# Meeting an Exposed Strand: A Minibinder Against LSm3

A greasy strand edge flanked by charge is an awkward thing to bind. The target here is the U6 snRNA-associated Sm-like protein LSm3 from Eurotiomycetes, a member of a family known for forming RNA-binding rings. At the site in question, Met80, Leu81, Phe82 and Val83 run along one strand, offering both oily side chains and a backbone that can pair with another strand. Around them sit Glu79, Arg84, Arg34 and Asp53, which want charged or polar partners. A second patch, around Asp23, His41, Ala42 and Tyr43, mixes both characters. A binder has to satisfy all of this at once.

The target sequence: MADTEDAGASVSEPLDLVRLSLDEVVFVKLRGDRELKGRLHAYDSHCNLVLGDVEETIYVVEEDDNEEETVRTIKKQEEMLFVRGDSVVLISPQA

The starting design, a 91-residue minibinder: QNPLTRFFRRMKSPARFFRLFMEALSQKIEEIAEEGGGDDDEDYFVLNDETLEYIFEIFEEEFEEEEEEEEELEELIRELRRFFREIRLNR

Predicted complex (target, then binder):
């Protein structure tokens, strides 16, 4: 069959980008307005991930009595996380 | 290179063991969430020493019963325990 991957669009292999990020720091966006930054130690075909030296950013939207929305962030540090692939929205390499 | 990838390349059947390793982690994390009444955190689990030991003990029990490659599996699990400990210290 035709092999037309000249633009670097690895449509048939979405995990190739993740594979290239092994041992690199990645940003992982989770559902629920939570983001992780950590070094990618392992992954599988379901996008389950093992991240190390992780910084988690949690965005909390608060409303005061005037209906003014403010965004507060909570940062947490974790040594190692197993991330479920079903929860991963986006994985972005950190250059 | 990812240390896990380098480690698994040394094994006789690296792709099989890597897949089983990741599947065991995923299954155990879901069991811990169900048993512990985990908060609302089904997105990820913190892999601390207690959790890792718990996961590896079950992993050893499941593969010990198969007897076919028992010695290689036990060595794999031992090296994985060391690998995760090194990740925690490698900062």
């Amino acid at each position: 069959m035709a092999d037309t991957e000249d633009a670097g669009a690895s449509v048939s292999e979405p995990l190739d980008l993740v594979r290239l990020s092994l041992d690199e720091v990645v940003f992982v966006k989770l559902r629920g307005d939570r983001e992780l930054k950590g070094r990618l130690h392992a992954y599988d075909s379901h996008c389950n991930l093992v991240l190390g030296d992780v910084e988690e950013t949690i965005y909390v939207v608060e409303e005061d009595d005037n209906e003014e929305e403010t965004v507060r962030t909570i940062k947490k540090q974790e040594e190692m996380l197993f991330v479920r692939g079903d929860s991963v929205v986006l994985i972005s390499p950190q250059a | 290179q990812n240390p896990l990838t380098r480690f698994f390349r040394r094994m006789k059947s690296p792709a099989r063991f890597f897949r089983l390793f990741m599947e065991a982690l995923s299954q155990k994390i879901e069991e811990i969430a169900e048993e512990g009444g985990g908060d609302d955190d089904e997105d990820y689990f913190v892999l601390n020493d207690e959790t890792l030991e718990y996961i590896f003990e079950i992993f050893e029990e499941e593969f010990e019963e198969e007897e076919e490659e028992e010695e290689e599996l036990e060595e794999l699990i031992r090296e994985l325990r060391r690998f995760f400990r090194e990740i925690r210290l490698n900062r």

In the starting model, binder residues Tyr44 to Leu47 form a strand alongside the target's Met80–Val83 stretch. Helix 2 covers Phe82 and Tyr43, helix 4 reaches Met80, and the N-terminal loop approaches Asp23 and His41. Structures and outcomes alike are computed: a structure prediction model judges each interface, and nothing has been measured. Each trial changes the parent sequence, meaning the best design so far.

## The N-terminal loop and the strand edge

Trial 1 is P3A/E62L. With both mutations in place, the binder is predicted to outperform the parent sequence, and they are carried forward. Residue 3 lies in the N-terminal loop, where proline only grazes the target's Asp23; alanine grazes Asp23 and His41. Residue 62, on helix 3, has no steady target contact as glutamate or as leucine. Neighboring Asn2 actually loses its hydrogen bonds to Asp23 and His41, so the contacts don't explain the gain.

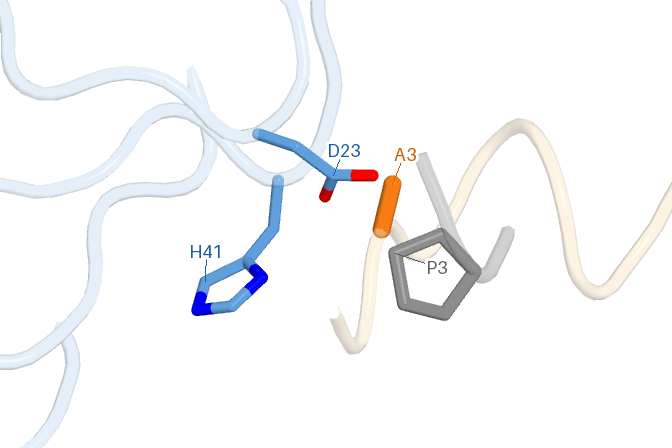
P3A in close-up, with the old side chain in gray, the new one in orange and the target's Asp23 and His41 in blue. Dashes in these pictures mark polar contacts in a single prediction; the description keeps to bonds found in a majority of the models.

Trial 2 is A3R/L25I/V46T. What is modeled here appears to impair binding to the target, so the parent sequence stays. Arg3 finds no steady partner. Ile25, on helix 2, still packs against the target's Phe82, as leucine does. On the strand, Val46 rests against Leu81, while Thr46 makes only light contact with Glu78, Met80 and Leu81. Threonine's polar hydroxyl may suit this oily surface less well than valine, though the three mutations are not separated.

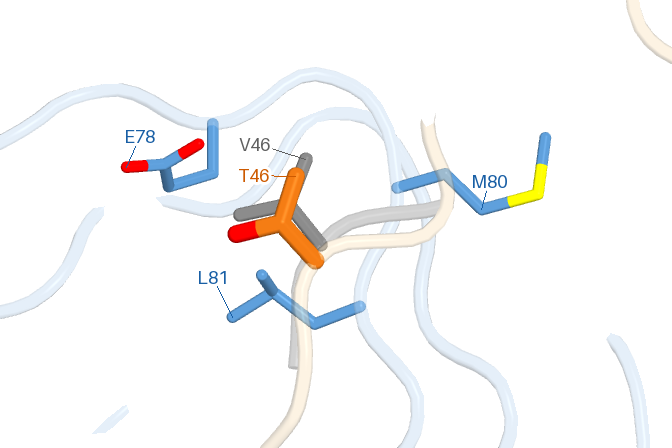
V46T in close-up, with the target's Glu78, Met80 and Leu81.

Trial 3 is F45N/L47T/R88L. Judged against the parent sequence, the trio confers greatly diminished predicted binding and is dropped. In the parent, Phe45 and Leu47 pair backbone to backbone with the target's Phe82 and Met80, and their side chains cover the same strand. Arg88, on helix 4, forms a salt bridge with Glu79. The model cannot place the variant reliably, so its new contacts can't be read. Two polar side chains replacing oily ones on this strand are a likely contributor, but the blame can't be divided.

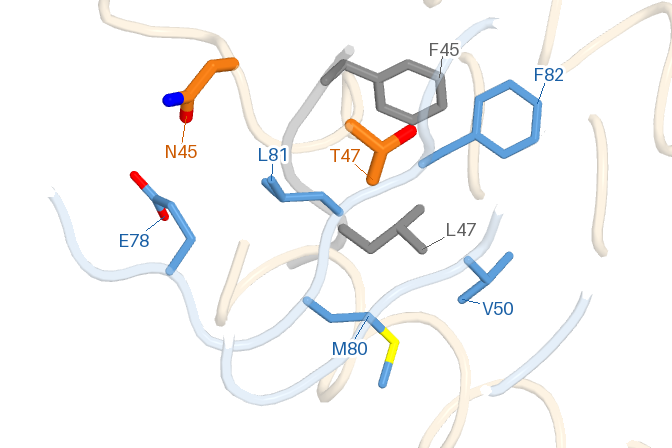
L47T and F45N laid onto the earlier design's pose, with the target's Val50, Glu78, Met80, Leu81 and Phe82.

## Helix 2 and its surroundings

Trial 4 is Q1S/S26R/I29L, and predicted binding improves over the parent sequence. All three mutations are carried forward. Residue 1 has no steady target contact either way. On helix 2, Ser26 gives up a hydrogen bond to the target's Asn48, and Arg26 only brushes Asn48 and Phe82. Leu29 packs against Phe82 and Arg84 just as Ile29 does. Elsewhere, the binder's Tyr44 gains a hydrogen bond to the target's Arg34. That may help, but the contacts don't settle which change matters.

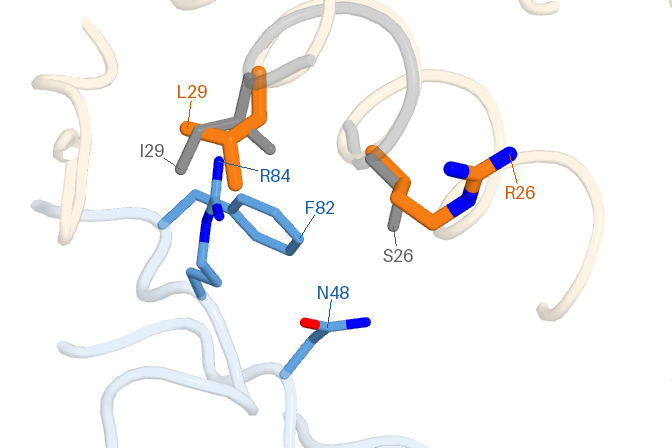
I29L and S26R in close-up, with the target's Asn48, Phe82 and Arg84.

Trial 5 tries K12R; binding to the target holds about steady, per the model, and the parent sequence is kept. Residue 12 sits in the loop between helices 1 and 2, without steady target contact before or after. The mutation keeps the positive charge, which fits the small effect. Tyr44's hydrogen bond to Arg34 disappears in this model without a clear cost.

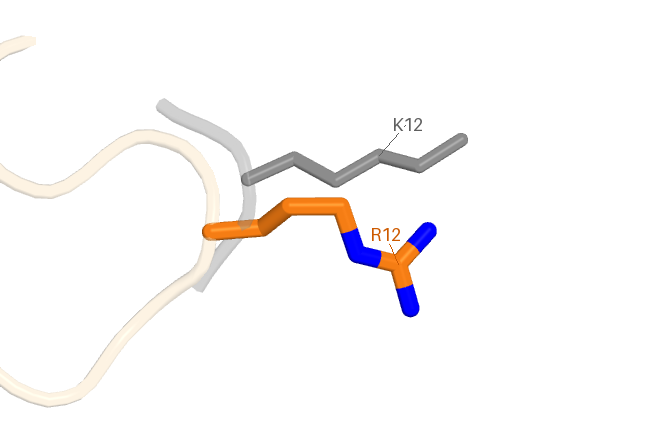
K12R in close-up, with no target residue near enough to be drawn.

Trial 6 is L25I/F45W. When introduced into this binder, the pair is predicted to impair binding to the target, and it is not kept. Ile25 again packs against Phe82. Trp45 keeps the backbone pairing with Phe82, but loses the side-chain packing that Phe45 has there. The larger tryptophan may simply fit this spot less well. Other contacts shift too: Leu4 loses its backbone pairing with His41, and Arg88 no longer packs on Glu79. The mutations are not tested apart.

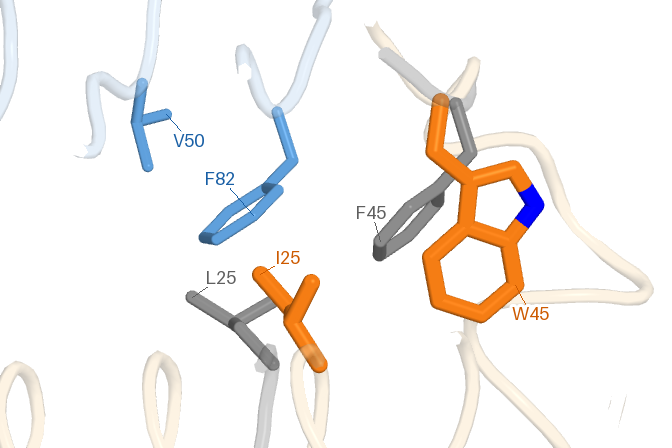
F45W and L25I in close-up, with the target's Val50 and Phe82.

## The Arg84 loop and the C-terminal end

Trial 7 is E42L/R91Q. With both in place, the binder is predicted to outperform the parent sequence, and they are carried forward. Residue 42, in the loop before the strand, touches the target's Arg84 and Ser87 only lightly, whether glutamate or leucine. At the C-terminus, Arg91 has no steady contact in the parent, whereas Gln91 packs on Asp53 and its side chain hydrogen-bonds to the backbone of Asp53 and Glu79. Glutamine's polar, uncharged amide plausibly suits those backbone groups, although E42L may share the credit.

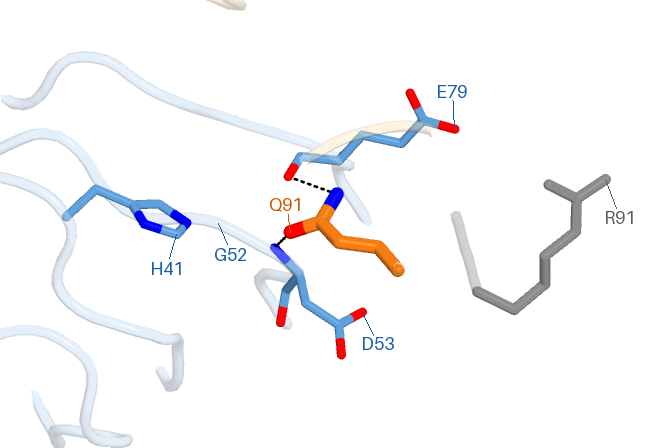
R91Q in close-up, with the target's His41, Gly52, Asp53 and Glu79.

Trial 8 is T5V/F56A. What is modeled in this case appears to impair binding severely, and the parent sequence stays. Neither residue 5, on helix 1, nor residue 56, on helix 3, steadily touches the target before or after. Leu4 loses its backbone pairing with His41, while Asn2 gains packing on Asp23. One possibility is that shrinking a large aromatic residue to alanine loosens the binder's own packing, but this trial alone doesn't show which mutation is responsible.

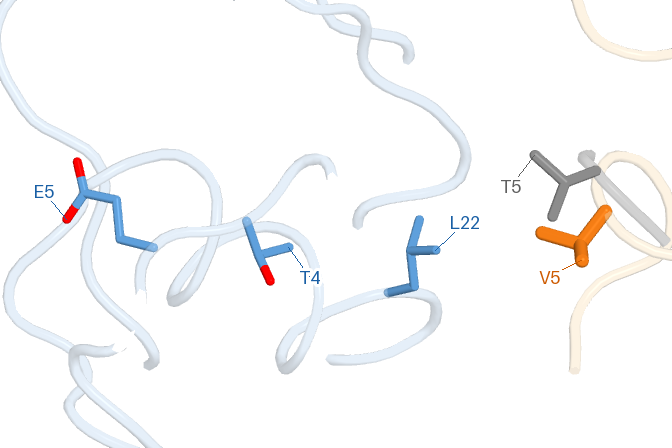
T5V, from the T5V/F56A variant, with the target's Thr4, Glu5 and Leu22.

## Both ends of the contact surface

Trial 9 is N2D/F18Y/F84A. Judged against the parent sequence, it confers much weaker predicted binding and is dropped. Asn2's backbone hydrogen bond to the target's Asp23 is gone, and Asp2 has no steady contact. Placing a negative charge near Asp23 may be unfavorable. On helix 2, Tyr18 still packs on Ala42 and its side chain hydrogen-bonds to the backbone of Tyr43, but it loses Phe18's packing on Tyr43. On helix 4, Ala84 loses Phe84's contact with Met80. The whole pose shifts, so no single mutation can be blamed.

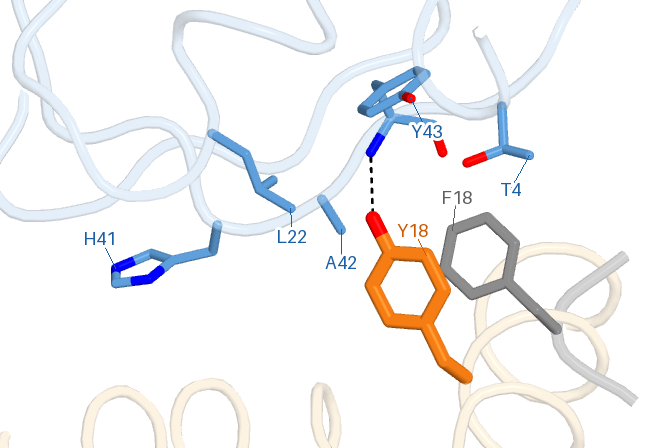
F18Y in close-up, with the target's Thr4, Leu22, His41, Ala42 and Tyr43.

Trial 10 is T5V alone, and predicted binding holds about level with the parent sequence, which is kept. Residue 5 makes no steady target contact as threonine or valine. Because this is the same parent as in trial 8, the comparison is useful: the large predicted loss there depends on F56A, either by itself or in combination with T5V.

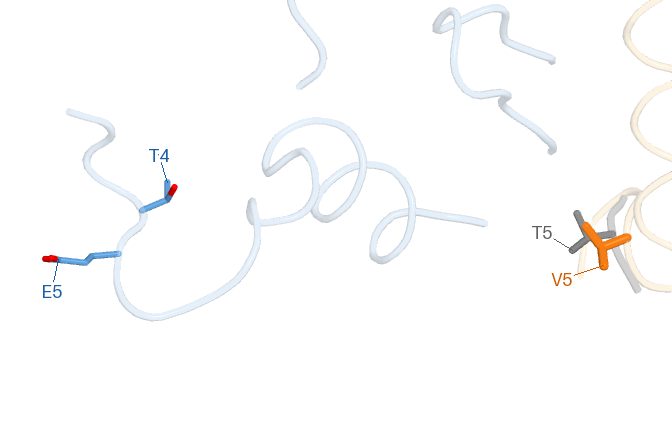
T5V as a single mutation, with the target's Thr4 and Glu5.

Trial 11 tries K12R in the newer parent; binding again stays about the same, per the model, and the mutation is not carried forward. Arg12 has no steady contact, just like Lys12. Nearby, Asn2 loses its backbone hydrogen bond to Asp23 and packs on Leu22 instead. Retained charge is again a reasonable explanation for the small effect.

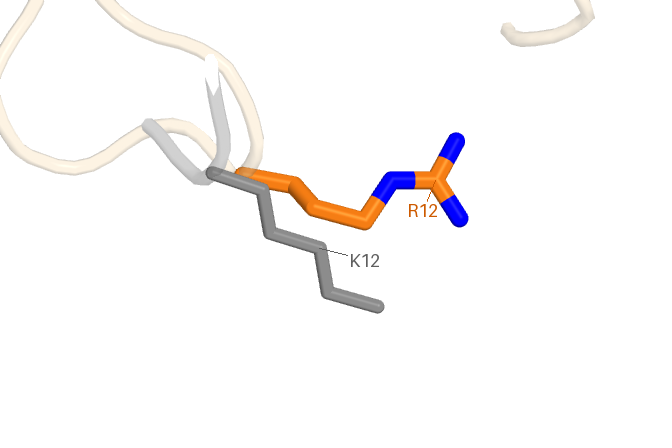
K12R in the newer parent, with no target residue near enough to be drawn.

Trial 12 is T5V/K12R. When introduced together, they have about no predicted effect on binding to the target, and the parent sequence stays. Neither position gains a steady target contact. The pair behaves like its two single mutations, consistent with both side chains lying outside the working interface.

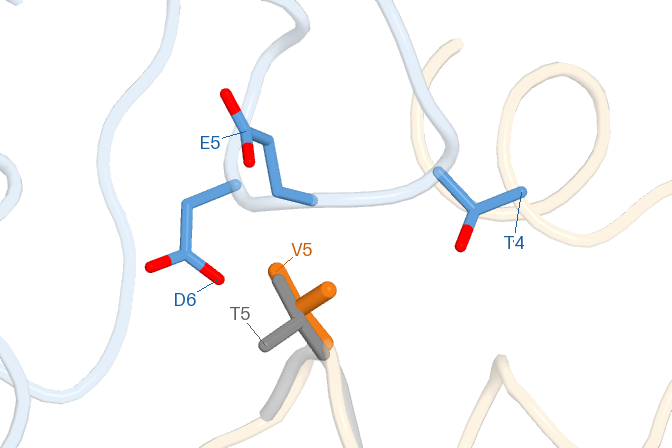
T5V, from the T5V/K12R variant, with the target's Thr4, Glu5 and Asp6.

## Helix 1, helix 4 and the Arg84 loop

Trial 13 is L4I/D41K. With both in place, the binder is predicted to roughly match the parent sequence, which is kept. Ile4 still packs on the target's Ala42, though the backbone pairing with His41 is lost. Asp41 only grazes Arg84, and Lys41 has no steady contact. Isoleucine preserves the oily character at position 4, which may be enough here. Small gains by Tyr44 on Leu30 and Arg88 on Glu79 accompany a lost contact between Leu47 and Val50.

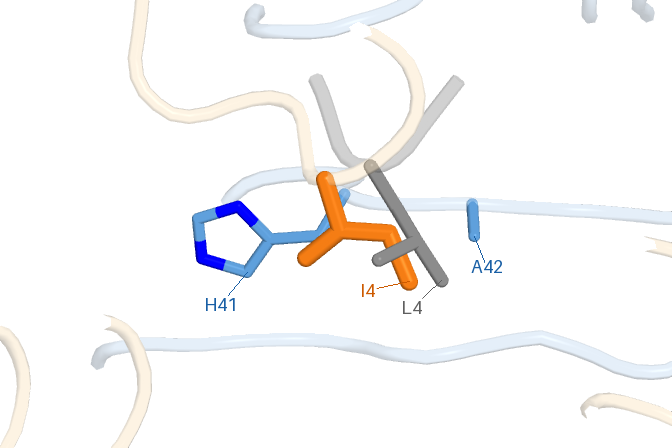
L4I in close-up, with the target's His41 and Ala42.

Trial 14 is L76I, and what is modeled appears to leave binding about unchanged; the parent sequence stays. Residue 76 is on helix 4 but has no steady target contact in either form. Leucine and isoleucine are similar in size and oiliness, which fits the result. Arg88 gains packing on Glu79, while Leu47 loses Val50.

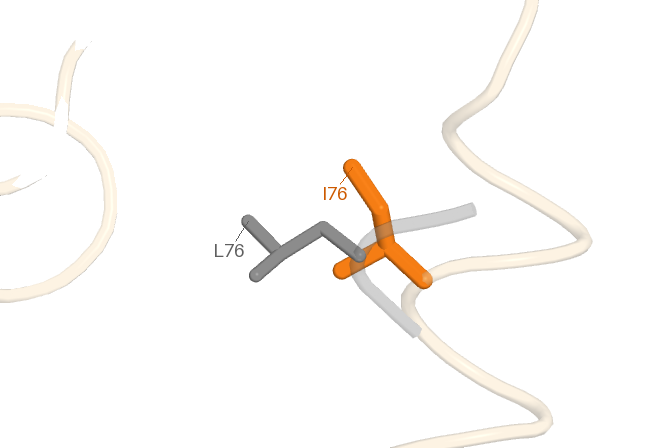
L76I in close-up, with no target residue near enough to be drawn.

Trial 15 is F84Y/R88L. Judged against the parent sequence, the pair confers far weaker predicted binding and is dropped. Phe84 packs on the target's Met80, but Tyr84 makes no steady contact. Arg88's salt bridge with Glu79 shrinks to a light touch from Leu88, which has no charge to offer. Leu4 also loses its contacts with His41 and Ala42, so the damage extends beyond the two mutated positions, whose effects remain entangled.

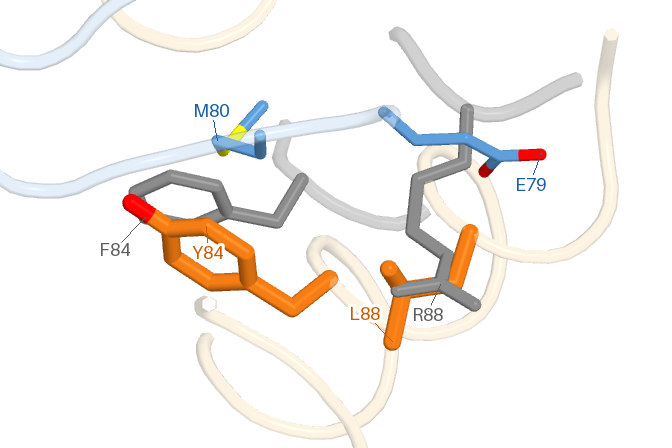
F84Y and R88L in close-up, with the target's Glu79 and Met80.

Trial 16 is F18D/R26P/D43E, and predicted binding deteriorates sharply versus the parent sequence, which is kept. Phe18 packs on Ala42 and Tyr43; Asp18 has no steady contact, plausibly because a charged side chain suits that patch poorly. Pro26 packs on Phe82, but Met22 loses Tyr43 and Asn48. In the loop, Glu43 keeps Asp43's salt bridge with Arg34 and backbone pairing with Arg84, and adds contacts with Leu30 and Gly32, while losing the hydrogen bond to Ser87. D43E therefore isn't clearly at fault.

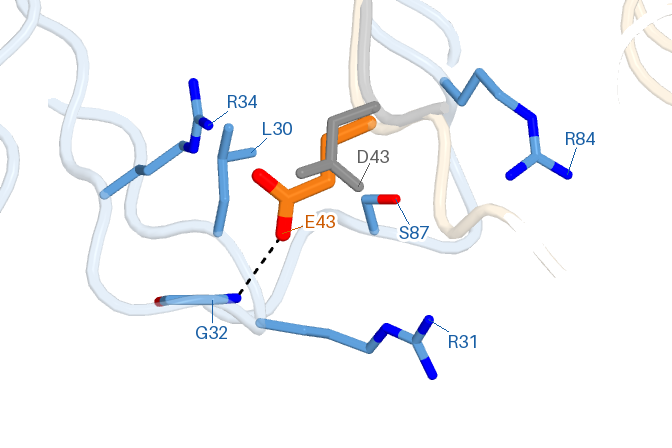
D43E in close-up, with the target's Leu30, Arg31, Gly32, Arg34, Arg84 and Ser87.

Trial 17 tries L4Q/D43P/L47H; binding to the target drops heavily, per the model, and the parent sequence stays. In the parent, Leu4 packs on Ala42, Asp43 engages Arg34, Arg84 and Ser87, and Leu47 covers Val50, Met80, Leu81 and Phe82. The variant has no reliable modeled position, so its replacement contacts are unknown. Proline cannot supply the negative charge that Asp43 offers Arg34, but three altered contact sites make any single cause uncertain.

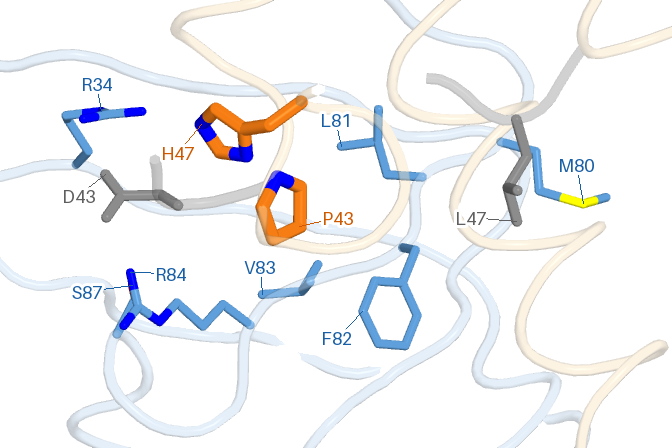
D43P and L47H laid onto the earlier design's pose, with the target's Arg34, Met80, Leu81, Phe82, Val83, Arg84 and Ser87.

## The loop between helices 1 and 2

Trial 18 is S13R. When introduced into this binder, it is predicted to improve binding to the target, and it is carried forward. Residue 13 has no steady target contact as serine or arginine. Asn2 gains a backbone hydrogen bond to His41, and Arg88 gains packing on Glu79. The added positive charge may favor this acid-rich target from a distance, but the direct contacts don't prove it.

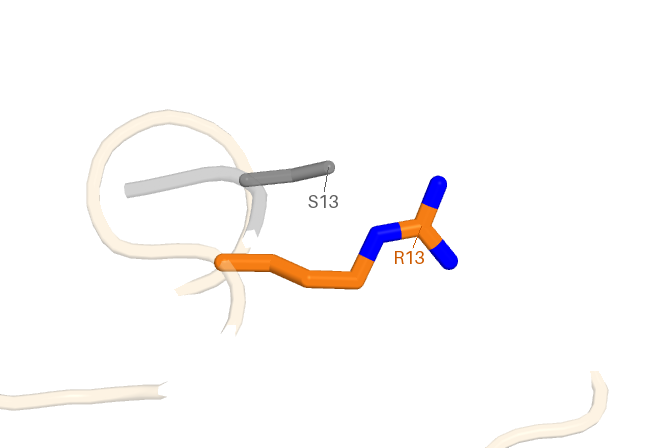
S13R in close-up, with no target residue near enough to be drawn.

That variant is the best design of the run, and its predicted binding is far better than the starting design's. It combines Q1S, P3A, S13R, S26R, I29L, E42L, E62L and R91Q.

The final design: SNALTRFFRRMKRPARFFRLFMEALRQKLEEIAEEGGGDDDLDYFVLNDETLEYIFEIFEELFEEEEEEEEELEELIRELRRFFREIRLNQ

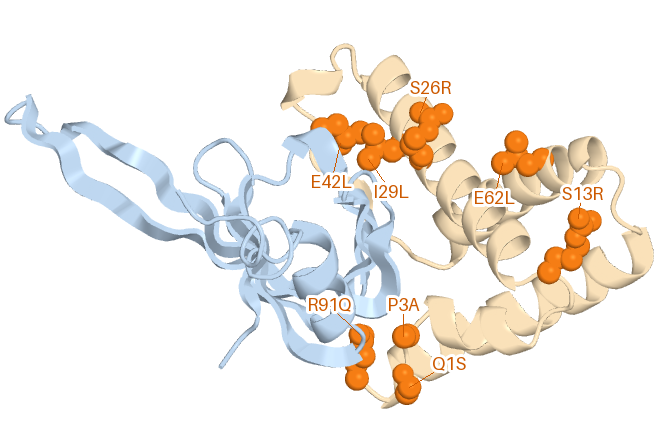
The whole final complex, with the target in pale blue, the binder in pale orange and the side chains that differ from the start as orange spheres.

## What this target wants from a binder

The predictions favor a strand that pairs with the target's Met80–Arg84 stretch and presents oily side chains. Phe45 and Leu47 carry much of that contact. Asparagine or tryptophan at 45, and threonine or histidine at 47, appear only in losing combinations, so they are best avoided, with the caveat that none is tested alone. Valine at 46 also looks safer than threonine.

Beside the strand, an acid at position 43 suits Arg34. Aspartate is the kept choice; glutamate preserves that salt bridge, but its own effect is unresolved. Proline there is a risk. Helix 2 should keep an aromatic residue at 18 and oily ones at 22, 25 and 29, facing Ala42, Tyr43 and Phe82. Leucine at 25 is the safer choice, since isoleucine appears in two losing combinations despite keeping its contact.

On helix 4, phenylalanine at 84 covers Met80, and arginine at 88 answers Glu79. Their replacements coincide with large predicted losses, always alongside other mutations. Gln91 offers a good match for the backbone near Asp53 and Glu79. At the other end, an oily residue at 4 is favored, and asparagine at 2 looks preferable to aspartate near Asp23.

Away from the contacts, positions 5, 12 and 76 tolerate the conservative changes tried, but Phe56 should not be trimmed to alanine. Distance from the target is no guarantee of neutrality: S13R is predicted to help without touching it.